The binder covers a mixed surface on archaeal uL24, a protein of the large ribosomal subunit. The patch includes a short strand, neighboring loops, and helical segments carrying aromatic and positively charged side chains. The binder is a nanobody, whose three variable loops are called CDR1, CDR2 and CDR3.

Target sequence: MNSRKPSKQRKKIALATEKEILKMMKVRLSEKLREKYRTRSVSVRKGDSVKILRGDFAGIEGKIIETDRHNQKVTVEGVTKEKVSGEQMRVPVHVSNVEMTTMDTGDRWRSDKFKQKTETPEPSTTEEVK

Starting nanobody: QVQLQESGGGLVQPGGSLRLSCAASGLTDLINSMGWFRQAPGKEREFVAMIRWDDDSTDYADSVKGRFTISRDNGKNTVYLQMDSLKPEDTAVYYCAAEVPEYISPYSLEMKLSWGQGTQVTVSS

Computed backbone of the complex, before any changes:
Amino acid sequence: MNSRKPSKQRKKIALATEKEILKMMKVRLSEKLREKYRTRSVSVRKGDSVKILRGDFAGIEGKIIETDRHNQKVTVEGVTKEKVSGEQMRVPVHVSNVEMTTMDTGDRWRSDKFKQKTETPEPSTTEEVK
Amino acid sequence: QVQLQESGGGLVQPGGSLRLSCAASGLTDLINSMGWFRQAPGKEREFVAMIRWDDDSTDYADSVKGRFTISRDNGKNTVYLQMDSLKPEDTAVYYCAAEVPEYISPYSLEMKLSWGQGTQVTVSS
Repeated sequence: MNSRKPSKQRKKIALATEKEILKMMKVRLSEKLREKYRTRSVSVRKGDSVKILRGDFAGIEGKIIETDRHNQKVTVEGVTKEKVSGEQMRVPVHVSNVEMTTMDTGDRWRSDKFKQKTETPEPSTTEEVK
Repeated sequence: QVQLQESGGGLVQPGGSLRLSCAASGLTDLINSMGWFRQAPGKEREFVAMIRWDDDSTDYADSVKGRFTISRDNGKNTVYLQMDSLKPEDTAVYYCAAEVPEYISPYSLEMKLSWGQGTQVTVSS
């Protein structure tokens, strides 16, 4: 997909973060989610529900089990194939081939980064830092 | 963005009850879930409970299941934590949090937690 469509002055500021965005595990949002959040993609995490858009597994919907940032792939519940031995093996799918259908919250609420003893929570009602 | 205001903390005897409230204001239409963490002195902050906005489904830490109940007010963006059968081990600062979007560029977002200031709960005989 060609994303070179220019935007206004804000394009210059956004270019400083473009390399970081390209490294993120981005998936497109379903039509319903695009309407709610007014944007086209989101960083995907373990536990989010996705639908496979193309390939041998097109149409399967399931939760993300693991992510592979290096290869930009995810494994999804129900996306498996049978090995010669008869054993089921999960088949990684590239993030460009999936669509987010439900943003699961469980992983965010149980993230290890919120368990740190030495950090105090930031105040969120006044001068919040991004 | 979203601002969170907790209330309802205090001192209570073991076996007693308290009800915490958290009111959300600002861009509350974008909330995906809300819930509570707690942090006792000298300990890591830990998850307590959360409720999802789309279907009101809930999740609880094992340590509070059966004693704590999270709920929300449909007419207002307020969540409640009903804490029953309180124990001295429940003594902590309780923080409300809301899962909201952070827009990274005009075309994408990442979900994050926004935090309240916290309210002290003390369970002491």

Numbering runs sequentially along each chain, without an antibody scheme. Every structure and change in binding here comes from a computer's prediction of the interface, and none is measured.

What does E to Q at position 99 do? This CDR3 glutamate rests against target T105 and forms a salt bridge with target R108.

Result: The prediction is essentially unchanged, so the starting design remains the current lead. Glutamine gives up the bridge and lies against target D104, while binder N32 gains a hydrogen bond to target Y37. The loss and gains may offset each other.

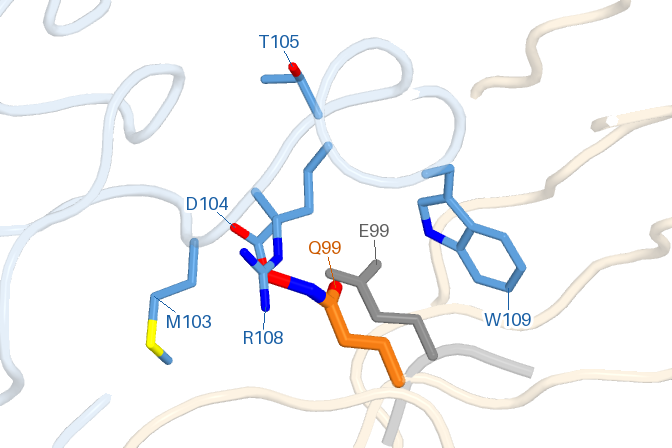
E to Q at position 99 near target D104, T105 and R108, with the old side chain gray, the new one orange and target residues blue. Throughout, dashed lines are the polar contacts of just the one model drawn; some don't hold up in repeat predictions, and the text doesn't count them.

How does CDR3 take P to T at position 101 together with L to I at position 109? Both original residues touch target Y37. L109 also contacts target T39 and V42, and its backbone pairs with target S41 and S43.

Result: The pair is predicted to destabilize the complex, and the binder's placement becomes uncertain. Losing proline's rigidity or branching the side chain near the paired backbone could each be responsible.

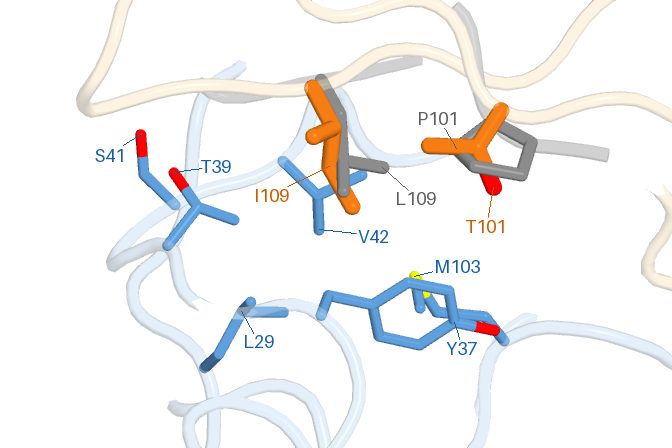
P to T at position 101 and L to I at position 109, with target Y37, T39 and V42.

What about Y to W at position 107? The CDR3 tyrosine leans on target R40, while its backbone hydrogen-bonds to target T39, R40 and S41.

Result: The variant runs about level in the prediction and is not kept. Tryptophan preserves all these contacts, probably because most use the backbone and either ring can lie against arginine.

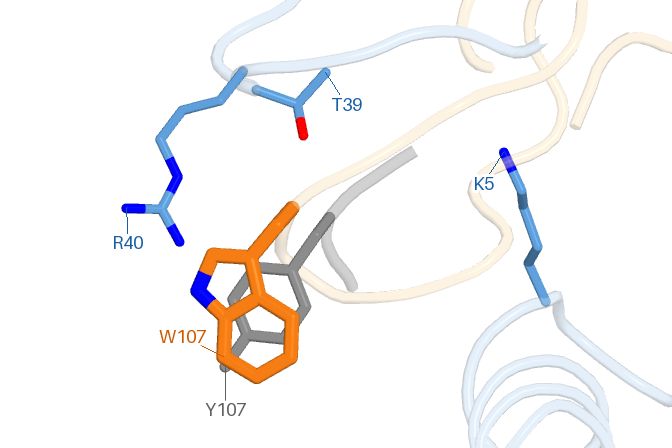
Y to W at position 107, beside target T39 and R40.

What happens with P to Y at position 101 alone? The proline sits against target Y37.

Result: The modelled interaction gets weaker, with no reliable binding arrangement. A compact, rigid proline may shape this loop in a way tyrosine cannot.

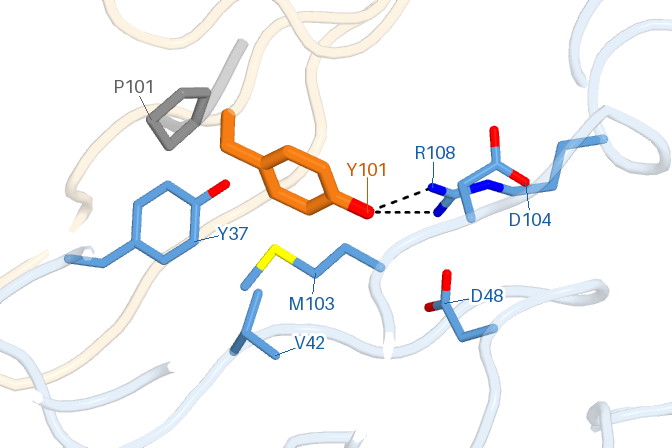
P to Y at position 101, with target Y37, V42 and M103.

Does M to V at position 34 matter? This CDR1 methionine only grazes target W109.

Result: The variant comes out ahead in the prediction and becomes the current lead. Valine makes just as little contact, so the interface offers no explanation. An effect on the nanobody's own core is possible.

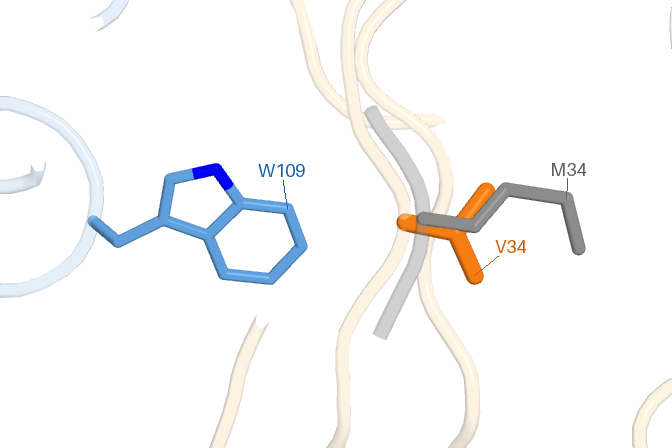
M to V at position 34, near target W109.

What follows from E to D at position 99? In the current lead, the glutamate bridges to target R108 but also presses against target D104, another negative residue.

Result: The mutation is predicted to stabilize the complex and joins V34 in the current lead. Aspartate keeps the bridge and stops pressing on target D104, although the like charges remain close. The shorter side chain may simply fit better.

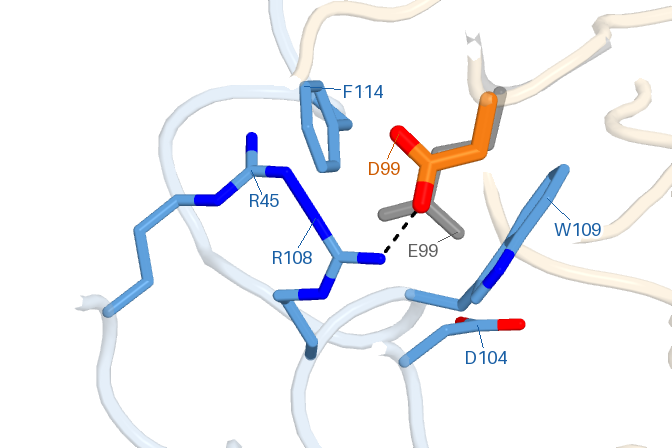
E to D at position 99, with target R45, D104 and R108.

How do N to D at position 32 and L to R at position 113 fare together? N32, in CDR1, hydrogen-bonds to the backbone of target M103. L113, in CDR3, nestles against target W109 and F114.

Result: This variant falls far behind in the prediction and has no dependable position on the target. Aspartate lacks asparagine's hydrogen-bond donor, and arginine could be repelled by target R108, but the two effects cannot be separated.

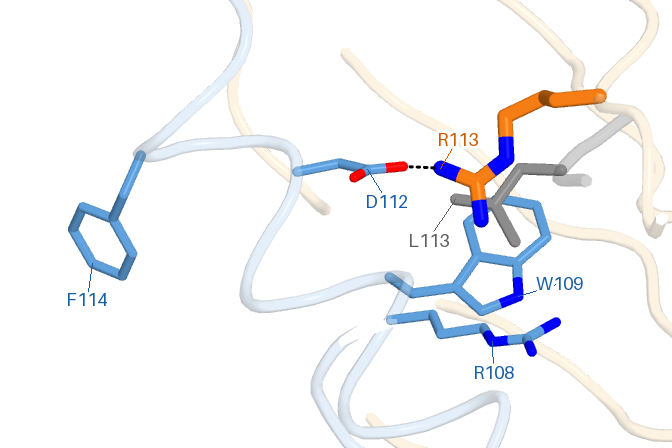
L to R at position 113, with target R108, W109 and F114.

What does L to V at position 109 change? The leucine touches target Y37, T39 and V42, beside its backbone pairing with target S41 and S43.

Result: Predicted binding holds about steady, and the current lead stays. Valine no longer reaches target Y37 but keeps the other contacts, suggesting that this extra reach is dispensable. Binder S108 trades packing against target S41 for a hydrogen bond.

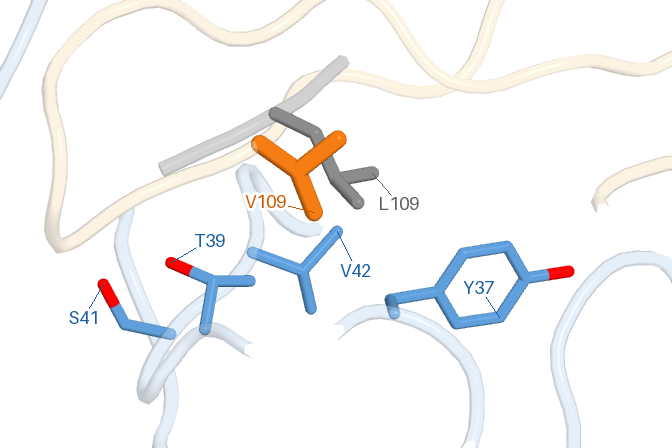
L to V at position 109, with target Y37, T39, S41 and V42.

What comes of D to W at position 99? The aspartate pairs with target R108, close to the like charge of target D104.

Result: The modelled interaction gets much weaker, and no convincing complex emerges. Since neutral glutamine was tolerated earlier, bulk is a likelier cause than lost charge alone.

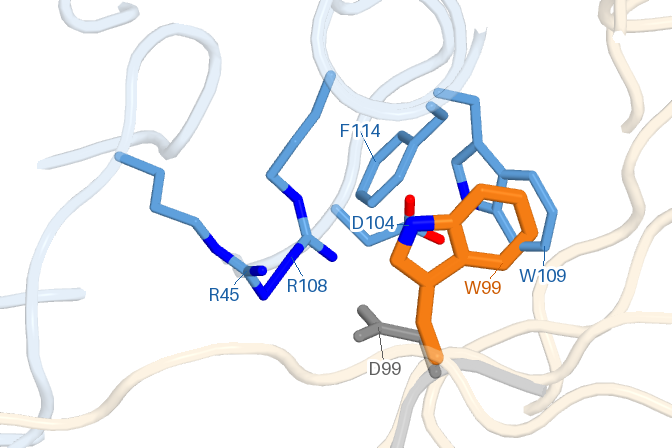
D to W at position 99, overlaid on the earlier design's pose near target D104, R108 and W109.

How about R to Y at position 52? This CDR2 arginine hydrogen-bonds to the backbone of target M103 and D104.

Result: The prediction hardly moves, and arginine stays. Tyrosine bonds instead to the backbone of target T105 and G106 and rests on T105, apparently an even exchange.

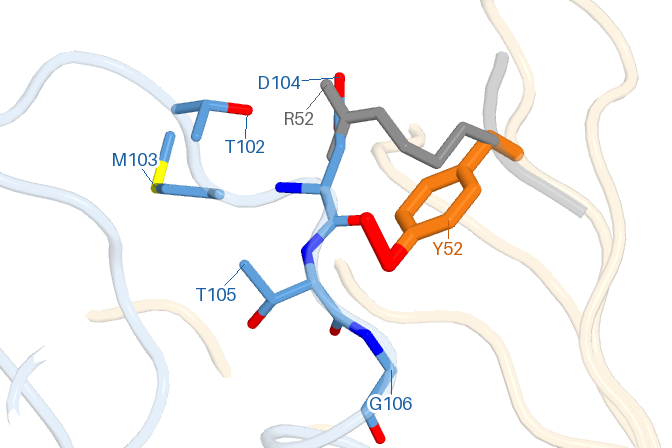
R to Y at position 52, along target M103 through G106.

What is the effect of L to D at position 30? The CDR1 leucine lies against target Y37, to which its backbone also hydrogen-bonds.

Result: The mutation is predicted to destabilize the complex. The backbone bond survives but the packing disappears, probably because a short, charged side chain is a poor cover for an aromatic ring.

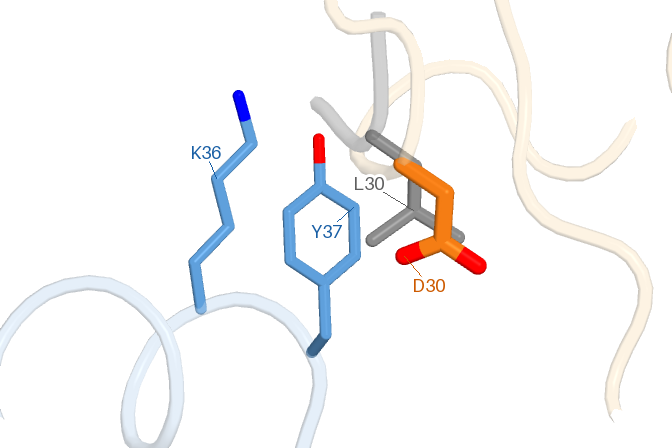
L to D at position 30, beside target K36 and Y37.

What happens when M to N at position 50 accompanies P to L at position 101? M50, in CDR2, contacts target W109, while P101 contacts target Y37.

Result: Predicted binding weakens sharply, leaving the binding geometry unresolved. Asparagine may be too short and polar to cover the tryptophan, and leucine may loosen CDR3. Neither can be singled out.

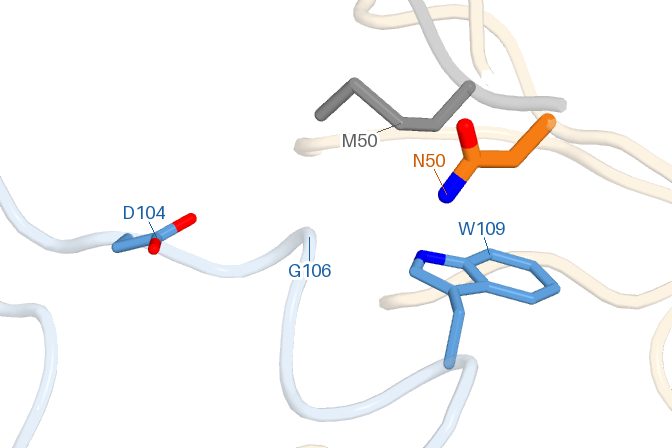
M to N at position 50, with target D104, G106 and W109.

Where does Y to V at position 103 lead? This CDR3 tyrosine hydrogen-bonds to the backbone of target Y37 and rests on target T39.

Result: The variant comes out behind in the prediction. Valine, short and without a hydroxyl, makes no lasting contact, and binder P106 loses its backbone bond to target T39. The tyrosine may help hold this part of the loop in place.

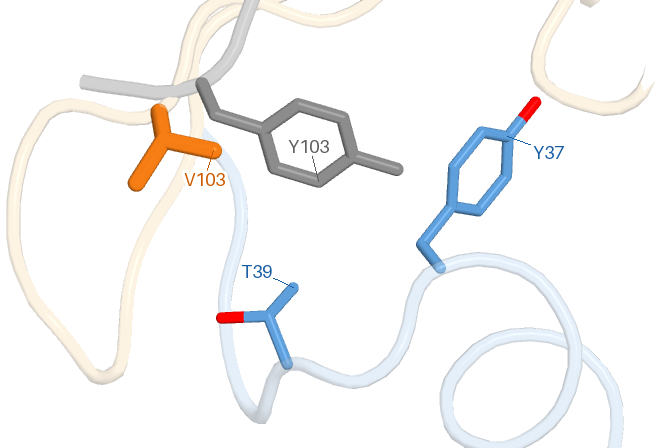
Y to V at position 103, near target Y37 and T39.

What do D to G at position 29 and D to L at position 59 do together? D29, in CDR1, brushes target K36. D59, in CDR2, forms a salt bridge with target R110.

Result: The pair is predicted to destabilize the complex greatly, and the binder cannot be placed with confidence. Leucine cannot form that bridge, an obvious suspect, though glycine's flexibility could also contribute.

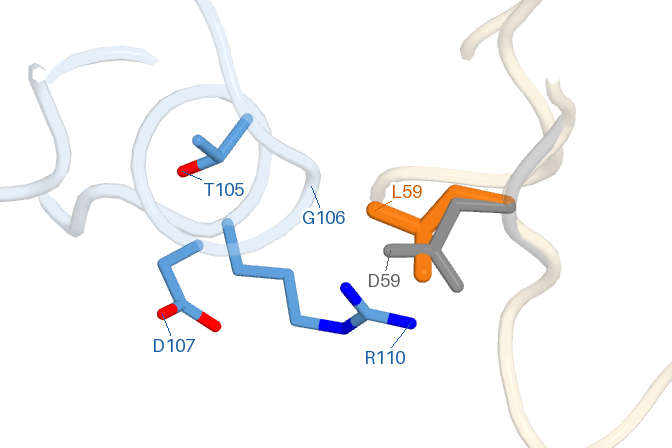
D to L at position 59, overlaid on the earlier design's pose near target G106, D107 and R110.

How does M to Q at position 111 play out? The CDR3 methionine sits against target M103, and its backbone hydrogen-bonds to target R45.

Result: The modelled interaction becomes far weaker, with no trustworthy pose. Glutamine is similar in size, so the likely problem is burying a polar amide at a hydrophobic contact.

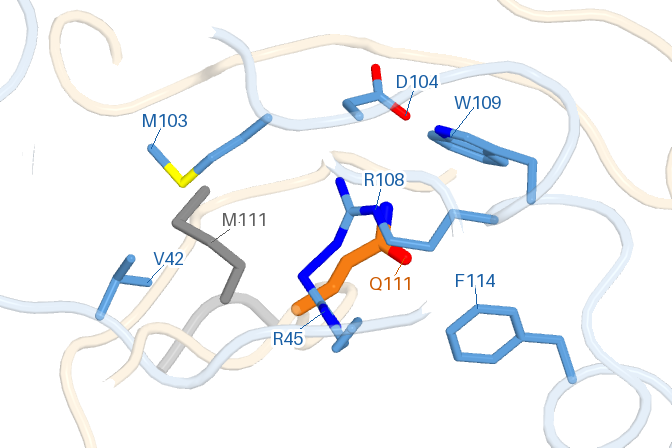
M to Q at position 111, overlaid on the earlier design's pose near target V42, R45 and M103.

And Y to W at position 103? Here the tyrosine bonds to the backbone of target Y37 and touches target T39.

Result: Predicted binding weakens. Tryptophan only skims both residues, binder P106 again loses its bond to target T39, and binder S108 stops packing against target S41. With valine also trailing, tyrosine's shape and hydroxyl appear to matter more than size.

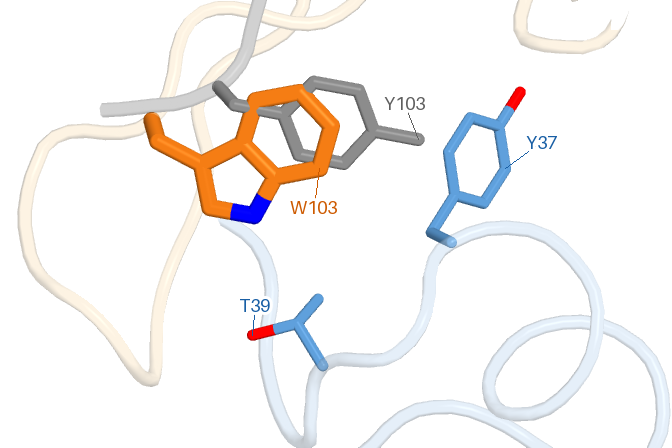
Y to W at position 103, beside target Y37 and T39.

What about S to V at position 108 with L to D at position 113? In CDR3, S108 touches target K26 and S41, hydrogen-bonding to K26 and, through its backbone, to target T39. L113 lies against target W109 and F114.

Result: The modelled interaction gets stronger, making this the current lead. V108 gives up the bond to target K26 but adds packing against target M24. D113 forms a salt bridge with target R108, hydrogen-bonds to target W109 and still touches target F114, though it sits near negative target E119. The pose also shifts: binder N32 and S33 gain hydrogen bonds to target T105 while some others are lost. Added packing and charge pairing may both help, but neither mutation is tested alone.

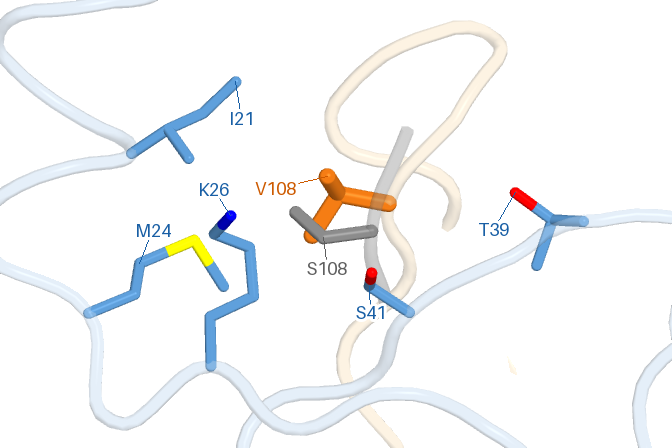
S to V at position 108 near target M24, K26 and S41, with the old binder overlaid on the new pose.

This last variant is the best overall, carrying V34, D99, V108 and D113. It comes out far ahead of the start in the prediction, with a confidently modelled interface.

Final nanobody: QVQLQESGGGLVQPGGSLRLSCAASGLTDLINSVGWFRQAPGKEREFVAMIRWDDDSTDYADSVKGRFTISRDNGKNTVYLQMDSLKPEDTAVYYCAADVPEYISPYVLEMKDSWGQGTQVTVSS

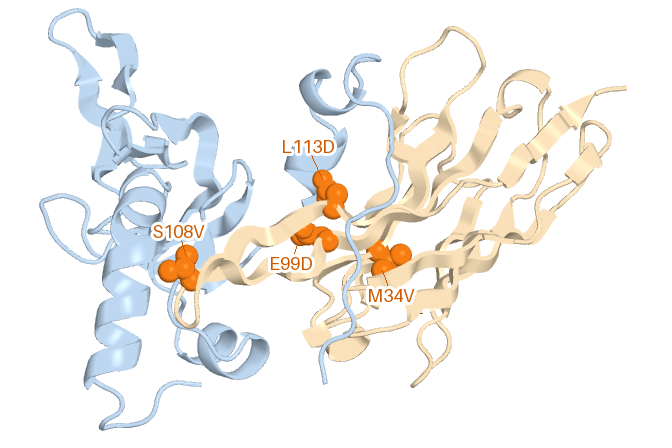
The final complex, with the target pale blue, the binder pale orange and mutated side chains as orange spheres.

So what does this target want? The predictions favor a CDR3 whose backbone pairs with target R40, S41 and S43 through positions 107 and 109, where similar side chains are tolerated. Around target Y37, they favor leucine at binder position 30, proline at 101 and tyrosine at 103. Target M103 is best met by hydrophobic methionine at 111, while binder F37, F47 and M50 cover target W109.

Acidic side chains face the target's arginines: binder D99 and D113 meet R108, and binder D59 meets R110. The evidence for D59, D113, M50 and V108 comes only from paired mutations, and the predicted benefit of V34 remains unexplained. The predictions argue against bulky rings at binder positions 99 and 101, aspartate at 30, glutamine at 111, and valine or tryptophan at 103.